# A nanobody at an acidic helix end of a bacterial Hcy-binding domain

An aspartate near the end of a helix marks this site on a bacterial Hcy-binding domain-containing protein. It lies between an arginine and a cysteine, just before a loop that carries a second aspartate. The binder is a nanobody of 125 residues.

Target sequence: MISPEEAIAVARAGKAVRESLPIVVNLTYEPTPRGPRTMMGTSPERFIQMLTEQGVNVDAVGTNCGTGADDMAPVVSALRDCTDLPIVAYPNAGMPRMQNGVAVYDESPEVFSEKAAKLVDAGATMVGGCCGTTPKHIQHLCRRLADVR

Starting nanobody: EVQLVESGGGLVQPGGSLRLSCAASGVTGRVTRQGWFRQAPGKGREFVATHRTYEGEDRTNYADSVKGRFTISRDNAGNSVYLQMNSLRAEDTAVYYCLFDLRLSGGSYRIDTYWGQGTQVTVSS

Co-folded model of the target and the binder:
Amino acid sequence: MISPEEAIAVARAGKAVRESLPIVVNLTYEPTPRGPRTMMGTSPERFIQMLTEQGVNVDAVGTNCGTGADDMAPVVSALRDCTDLPIVAYPNAGMPRMQNGVAVYDESPEVFSEKAAKLVDAGATMVGGCCGTTPKHIQHLCRRLADVR
Amino acid sequence: EVQLVESGGGLVQPGGSLRLSCAASGVTGRVTRQGWFRQAPGKGREFVATHRTYEGEDRTNYADSVKGRFTISRDNAGNSVYLQMNSLRAEDTAVYYCLFDLRLSGGSYRIDTYWGQGTQVTVSS
Repeated sequence: MISPEEAIAVARAGKAVRESLPIVVNLTYEPTPRGPRTMMGTSPERFIQMLTEQGVNVDAVGTNCGTGADDMAPVVSALRDCTDLPIVAYPNAGMPRMQNGVAVYDESPEVFSEKAAKLVDAGATMVGGCCGTTPKHIQHLCRRLADVR
Repeated sequence: EVQLVESGGGLVQPGGSLRLSCAASGVTGRVTRQGWFRQAPGKGREFVATHRTYEGEDRTNYADSVKGRFTISRDNAGNSVYLQMNSLRAEDTAVYYCLFDLRLSGGSYRIDTYWGQGTQVTVSS
């Protein structure tokens, strides 16, 4: 449960330890009636502005987890609108369901790859997988991206 | 070879206006995003304005510091992008860079980002 301010502070500290260290800052955004927002109410656009205002030079920004790729596309698009940084997106393999207190992710490699590839159209530079993804999910994604790209 | 050339910078008094232009040459493919970023002395490069097409819809976005004062536009062919800057302030002093994202032809679906060399804007009495 890290706020955008804490994420920026951690990124600044990392650069102070080693200037050449690649720093990627991912936040989790949730859909709201006014667009995607972090738990603390920060939009993707506002986060980029905070980085600029505070003079923190990160190497990439992005989003992960939360929900699947469909809900990530608006986040990626909003980031792409306001930054020249690489954008990283790591969707889950579908929505989790709870089974005996354990999260289970059932999205097939075919469906995952279709949805995740749309993140490239939204503006993502790198797309991977988070919870529930397997080597087969990534294999299907790679094949689909070759056709898109 | 893709090249971007900015023009229209200069010295202007506070409250004045400038119009920046960025012309792309050597374009082979489709322009997917155009934008303006700026860098003041001793600071990092910051977002000013972007235009791009996503899902068939054109979108523009502005940094909060310039909303209502700056307008990004482009020609119909997409080979030039402009920044109309009104009500200029001292803090707008910076080198302004244009950016194009191109999906190049030649059998690749990749998108490459190109930057201009920059044009100086100085707001001073």

Nothing here is measured: the structures are predictions, and each effect reflects how favorable the modelled interface appears. Residues are numbered sequentially along each chain, without an antibody numbering scheme.

The central aspartate is the target's Asp81. At the start, the binder's Arg52 and Arg59 form salt bridges with it, while Thr50 and Asn61 add hydrogen bonds. Each step alters the running best and is compared with it.

## The Arg80 to Asp84 stretch

With arginine in place of Thr113, in the binder's CDR3, predicted binding is stronger. The threonine has no stable contact, whereas the arginine forms a salt bridge with the target's Asp84 and a hydrogen bond to the backbone of Arg80. These probably outweigh its closeness to Arg80's positive charge. The nanobody also shifts, and its Arg33 exchanges backbone hydrogen bonds for a salt bridge with Asp81. This design becomes the running best.

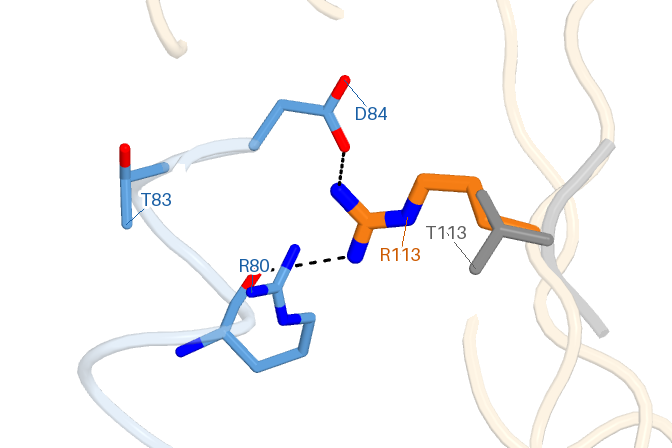
Arginine (orange) in place of Thr113 (gray, overlaid on the new pose), with the target's Arg80, Thr83 and Asp84 in blue. Here and below, any dashes link polar atoms that lie close in one sampled model; the text goes by what most predictions agree on, which may be fewer bonds.

Lysine in place of Arg33, in CDR1, sends computed binding far down. The arginine rests against the target's Arg80, pairs with Asp81 and hydrogen-bonds to the backbone of Ala122. The variant cannot be placed reliably, so its contacts are unknown, but positive charge alone seems insufficient. Arg33 stays.

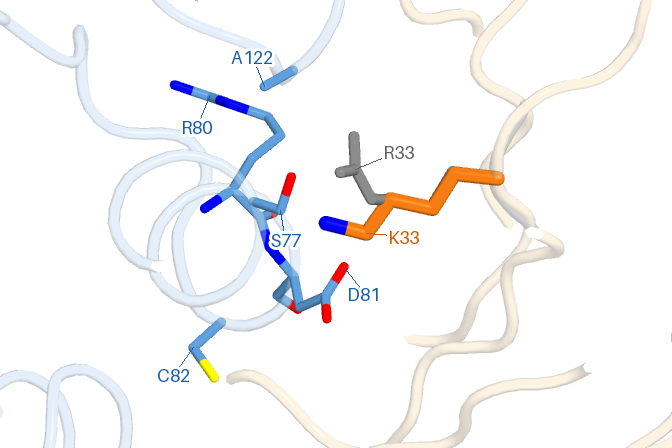
Lysine in place of Arg33, overlaid on the earlier pose, with the target's Ser77, Arg80, Asp81, Cys82 and Ala122.

Asparagine in place of Gly107 and threonine in place of Arg113, both in CDR3, together rank lower. Position 107 only grazes the end of the target chain either way. Thr113 gives up the links to Arg80 and Asp84, and the binder's Arg33 loses its salt bridge. The reversion is the likelier cause, though this step cannot separate the two. Neither is kept.

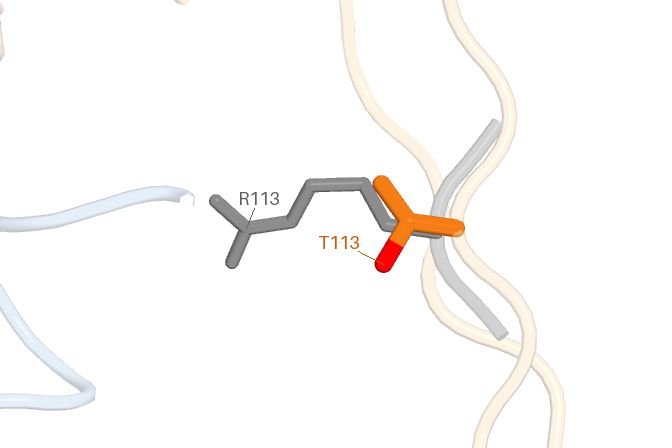
Threonine in place of Arg113, with the old binder overlaid on the new pose and no target residue close enough to draw.

Serine in place of Gly106, also in CDR3, with lysine in place of Arg113 leaves predicted affinity about the same. Position 106 loses a faint contact with the target's Arg149. Lys113 lacks the salt bridge but hydrogen-bonds to the backbone of Asp84, so a long, positive hydrogen-bond donor may be what this spot needs. The running best is unchanged.

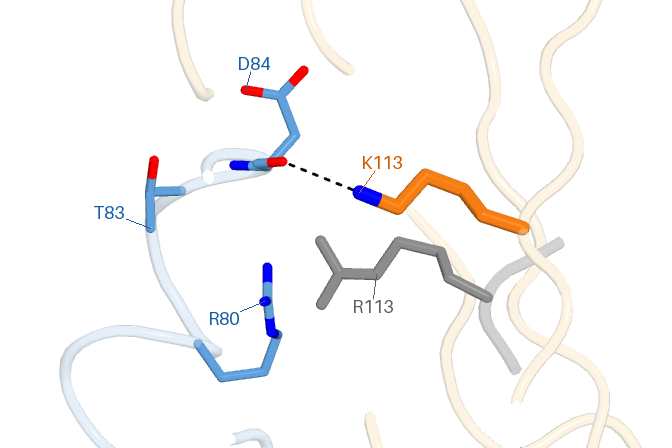
Lysine in place of Arg113, with the target's Arg80, Thr83 and Asp84.

## CDR2 at Asp81, and CDR3 by the target's C-terminus

Isoleucine in place of Thr50, in CDR2, and arginine in place of Ser108, in CDR3, jointly give higher predicted affinity. Ile50 still lies against the target's Asp81 but cannot make the threonine's hydrogen bond to its backbone. Position 108 moves from brushing Val148 and Arg149 to brushing Asp147, and the binder's Arg113 gains a hydrogen bond to the Thr83 backbone. A closer nonpolar fit or better charge matching could contribute, but neither mutation can be credited alone. Both are carried forward.

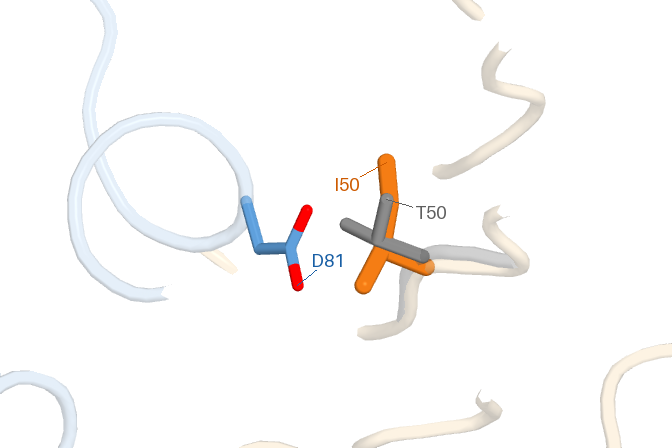
Isoleucine in place of Thr50, with the target's Asp81.

Computed binding goes up with glycine in place of Arg110, in CDR3. The arginine sits near the target's Arg149, charge against like charge. Glycine removes that pairing and hydrogen-bonds through its backbone to Asp121. Nearby, the binder's Gly107 gains a backbone hydrogen bond with Arg149, and Tyr109 settles against Lys118. Less repulsion and a more flexible backbone plausibly let the loop fit better. Gly110 joins the running best.

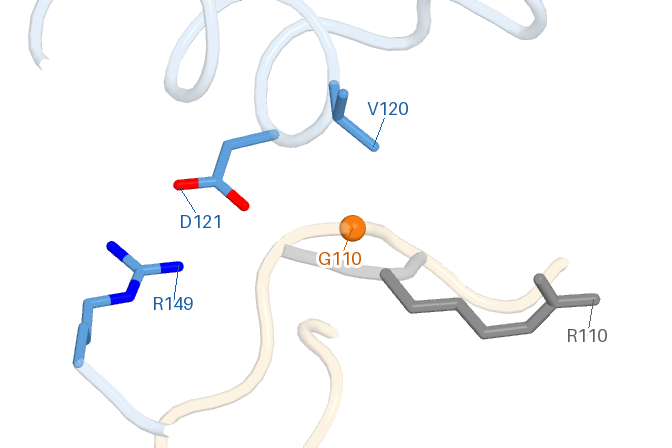
Glycine in place of Arg110, with the target's Val120, Asp121 and Arg149.

Glutamate in place of Asp101, in CDR3, makes no real difference to predicted binding. Both acids barely reach the target's Arg80, so the extra methylene yields no salt bridge. Asp101 is retained.

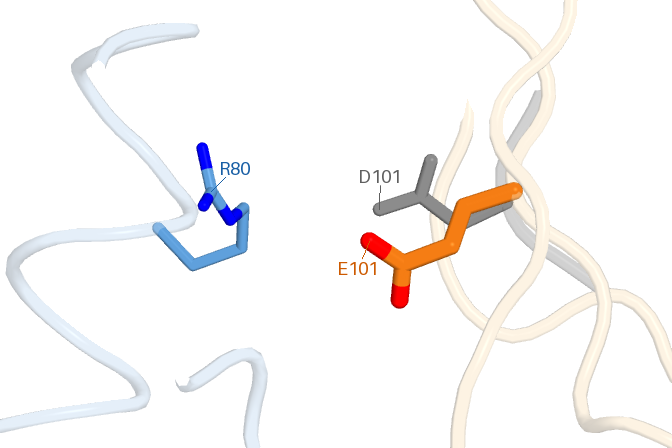
Glutamate in place of Asp101, with the target's Arg80.

Lysine in place of Arg108 ranks about level with the running best. The arginine now only skims the target's Asp121 and Arg149. The lysine hydrogen-bonds to Arg149 through its own backbone, a contact that needs no particular side chain. The arginine stays.

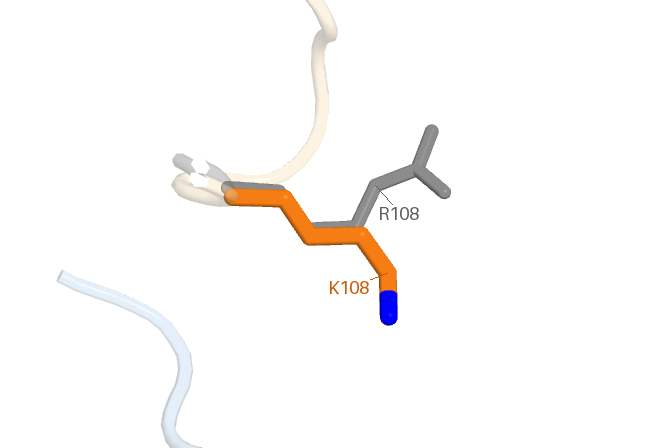
Lysine in place of Arg108, with no target residue near enough to show.

With serine in place of Tyr54, in CDR2, and aspartate in place of Gly106, computed binding holds steady. By now Tyr54 hardly meets the target's Asp121, and serine makes no lasting contact. Position 106 brushes Val148 before and after. Both seem too peripheral to matter much, and neither mutation is adopted.

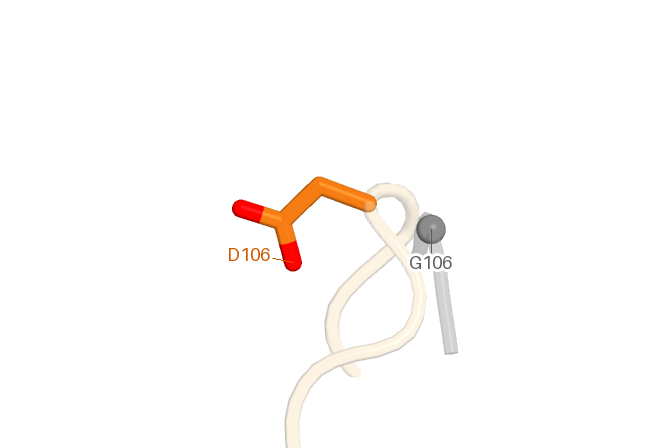
Aspartate in place of Gly106, with no target residue within drawing range.

## The patch between Ser77 and Ala122, and its surroundings

Predicted binding is much weaker with leucine in place of Arg33. In the running best, this arginine hydrogen-bonds to the backbones of the target's Ser77 and Ala122, lies against Arg80 and pairs with Asp81. Leucine offers neither charge nor side-chain hydrogen bonds, which may be why no reliable pose emerges. The mutation is dropped.

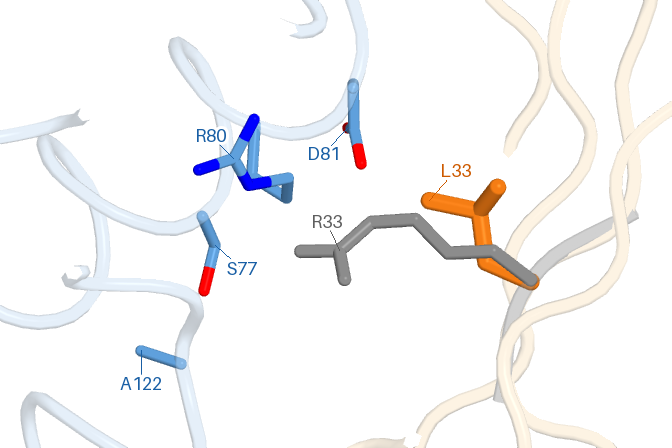
Leucine in place of Arg33, overlaid on the earlier pose, with the target's Ser77, Arg80, Asp81 and Ala122.

Alanine in place of Arg33, combined with histidine in place of Tyr54, ranks far lower. Neither new residue holds a contact with the target. The binder's Arg59 moves in on Ser77 and Asp81, while its Asp64 loses a salt bridge with the target's Arg46. Since serine is tolerated at position 54, the missing arginine is the probable cause. The pair is set aside.

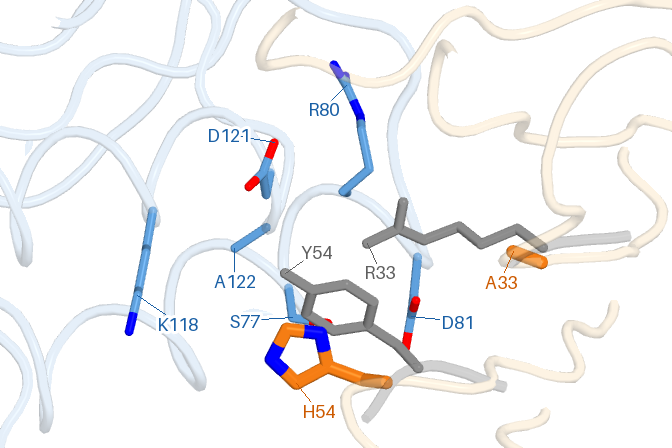
Alanine in place of Arg33 and histidine in place of Tyr54, with the target's Ser77, Arg80, Asp81, Lys118, Asp121 and Ala122.

Arginine in place of Gly106 leaves predicted affinity essentially unchanged. A glancing contact with the target's Val148 becomes one with Arg149. As with serine and aspartate, the side chain seems too loosely engaged for its charge to count. Gly106 remains.

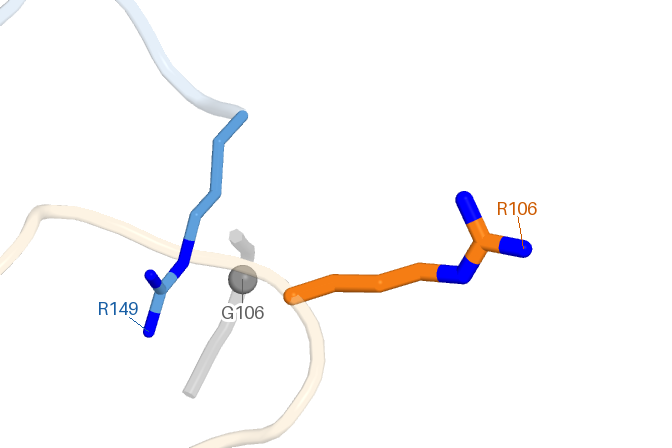
Arginine in place of Gly106, with the target's Arg149.

Computed binding stays about where it was with isoleucine in place of Val31, in CDR1. Neither side chain holds on to the target, although the binder's Tyr109 loses its contact with Lys118. The mutation is not carried forward.

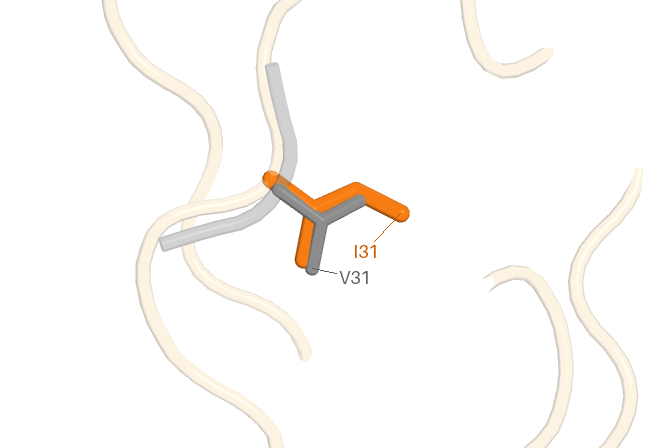
Isoleucine in place of Val31, with no target residue close enough to appear.

## Around Asp81 and Asp84

Threonine in place of Arg113, this time alone, makes predicted affinity much lower. The Asp84 salt bridge and the hydrogen bond to Arg80's backbone disappear, and the pose shifts. The binder's Arg33 leaves Ser77, Asp81 and Ala122 for the backbones of Arg80 and Thr83, as in the starting design. Position 113 thus appears to help seat the whole nanobody, and it keeps its arginine.

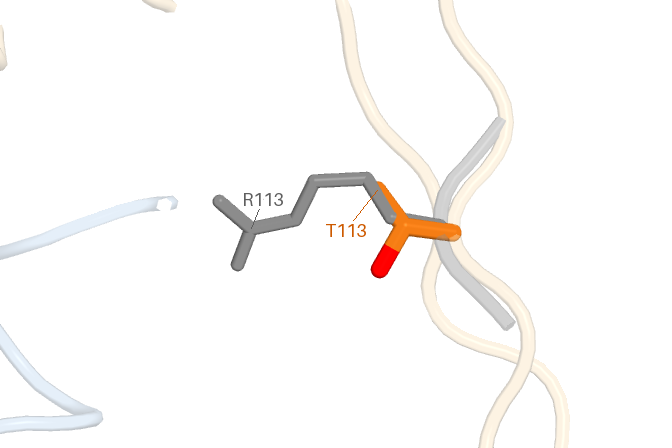
Threonine in place of Arg113, with the old binder overlaid on the new pose and no target residue in range.

Lysine in place of Arg33, now in the current running best, ranks far lower. Here it does have a pose, pairing with the target's Asp81 and hydrogen-bonding to Ser77. It misses the Ala122 backbone and no longer rests on Arg80. Arginine's broad, flat guanidinium can probably span partners that a single amino group cannot. Arg33 is kept.

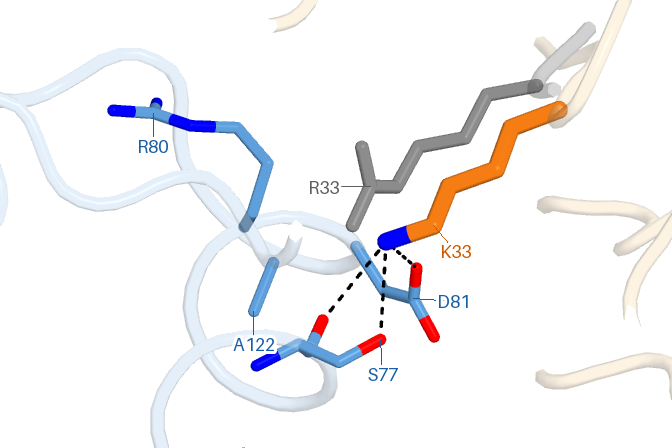
Lysine in place of Arg33, with the target's Ser77, Arg80, Asp81 and Ala122.

With proline in place of Ile50, predicted binding is much the same. Both lie against the target's Asp81, and the binder's framework Phe47 picks up contacts with Ile48 and Gln49. Either nonpolar shape seems adequate, and Ile50 stays.

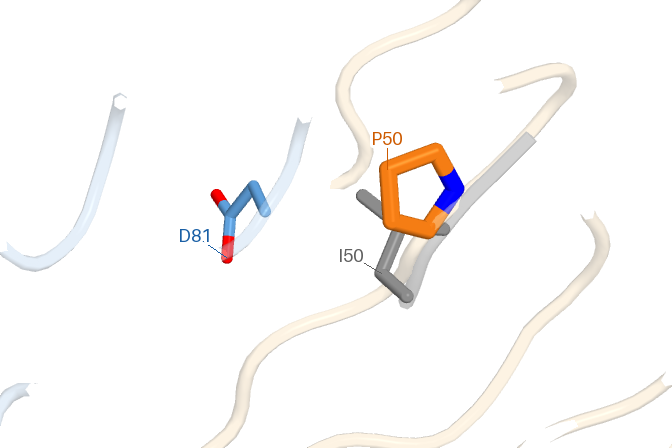
Proline in place of Ile50, with the target's Asp81.

## The whole interface

The best design overall carries Ile50, Arg108, Gly110 and Arg113. It ranks far higher than the starting nanobody, and its interface is predicted with confidence.

Final nanobody: EVQLVESGGGLVQPGGSLRLSCAASGVTGRVTRQGWFRQAPGKGREFVAIHRTYEGEDRTNYADSVKGRFTISRDNAGNSVYLQMNSLRAEDTAVYYCLFDLRLSGGRYGIDRYWGQGTQVTVSS

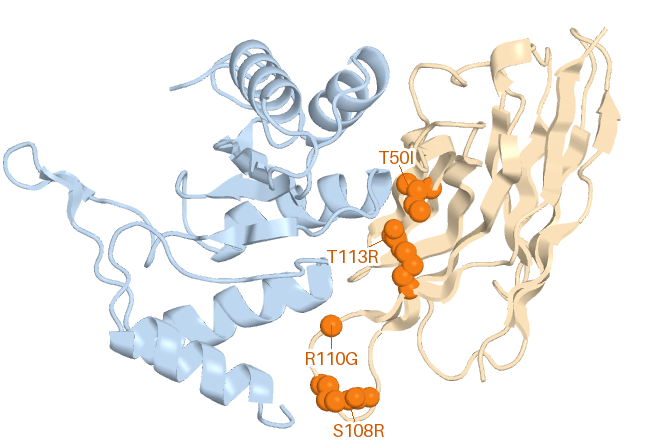
The final complex, with the target pale blue, the binder pale orange and the side chains that differ from the start as orange spheres.

The predictions favor positive side chains facing the target's Asp81 and Asp84. Binder position 33 needs arginine, which links Asp81 to the backbones of Ser77 and Ala122. Position 113 needs a long, basic residue: arginine suits it, and lysine appears acceptable in a paired mutation. Near the target's Arg149, glycine is preferred to arginine at position 110, and position 50 accepts isoleucine or proline.

Other binder contacts in the final model are untested. Arg52 pairs with the target's Asp81 and Arg103 with Asp121, Tyr109 lies between two helices, and the framework's Phe37, Phe47 and Trp115 cover Asp81 through Asp84.

The mutations tried at positions 31, 101 and 106, and lysine at 108, make little computed difference. The predictions argue against lysine, leucine or alanine at 33, threonine at 113 and arginine at 110.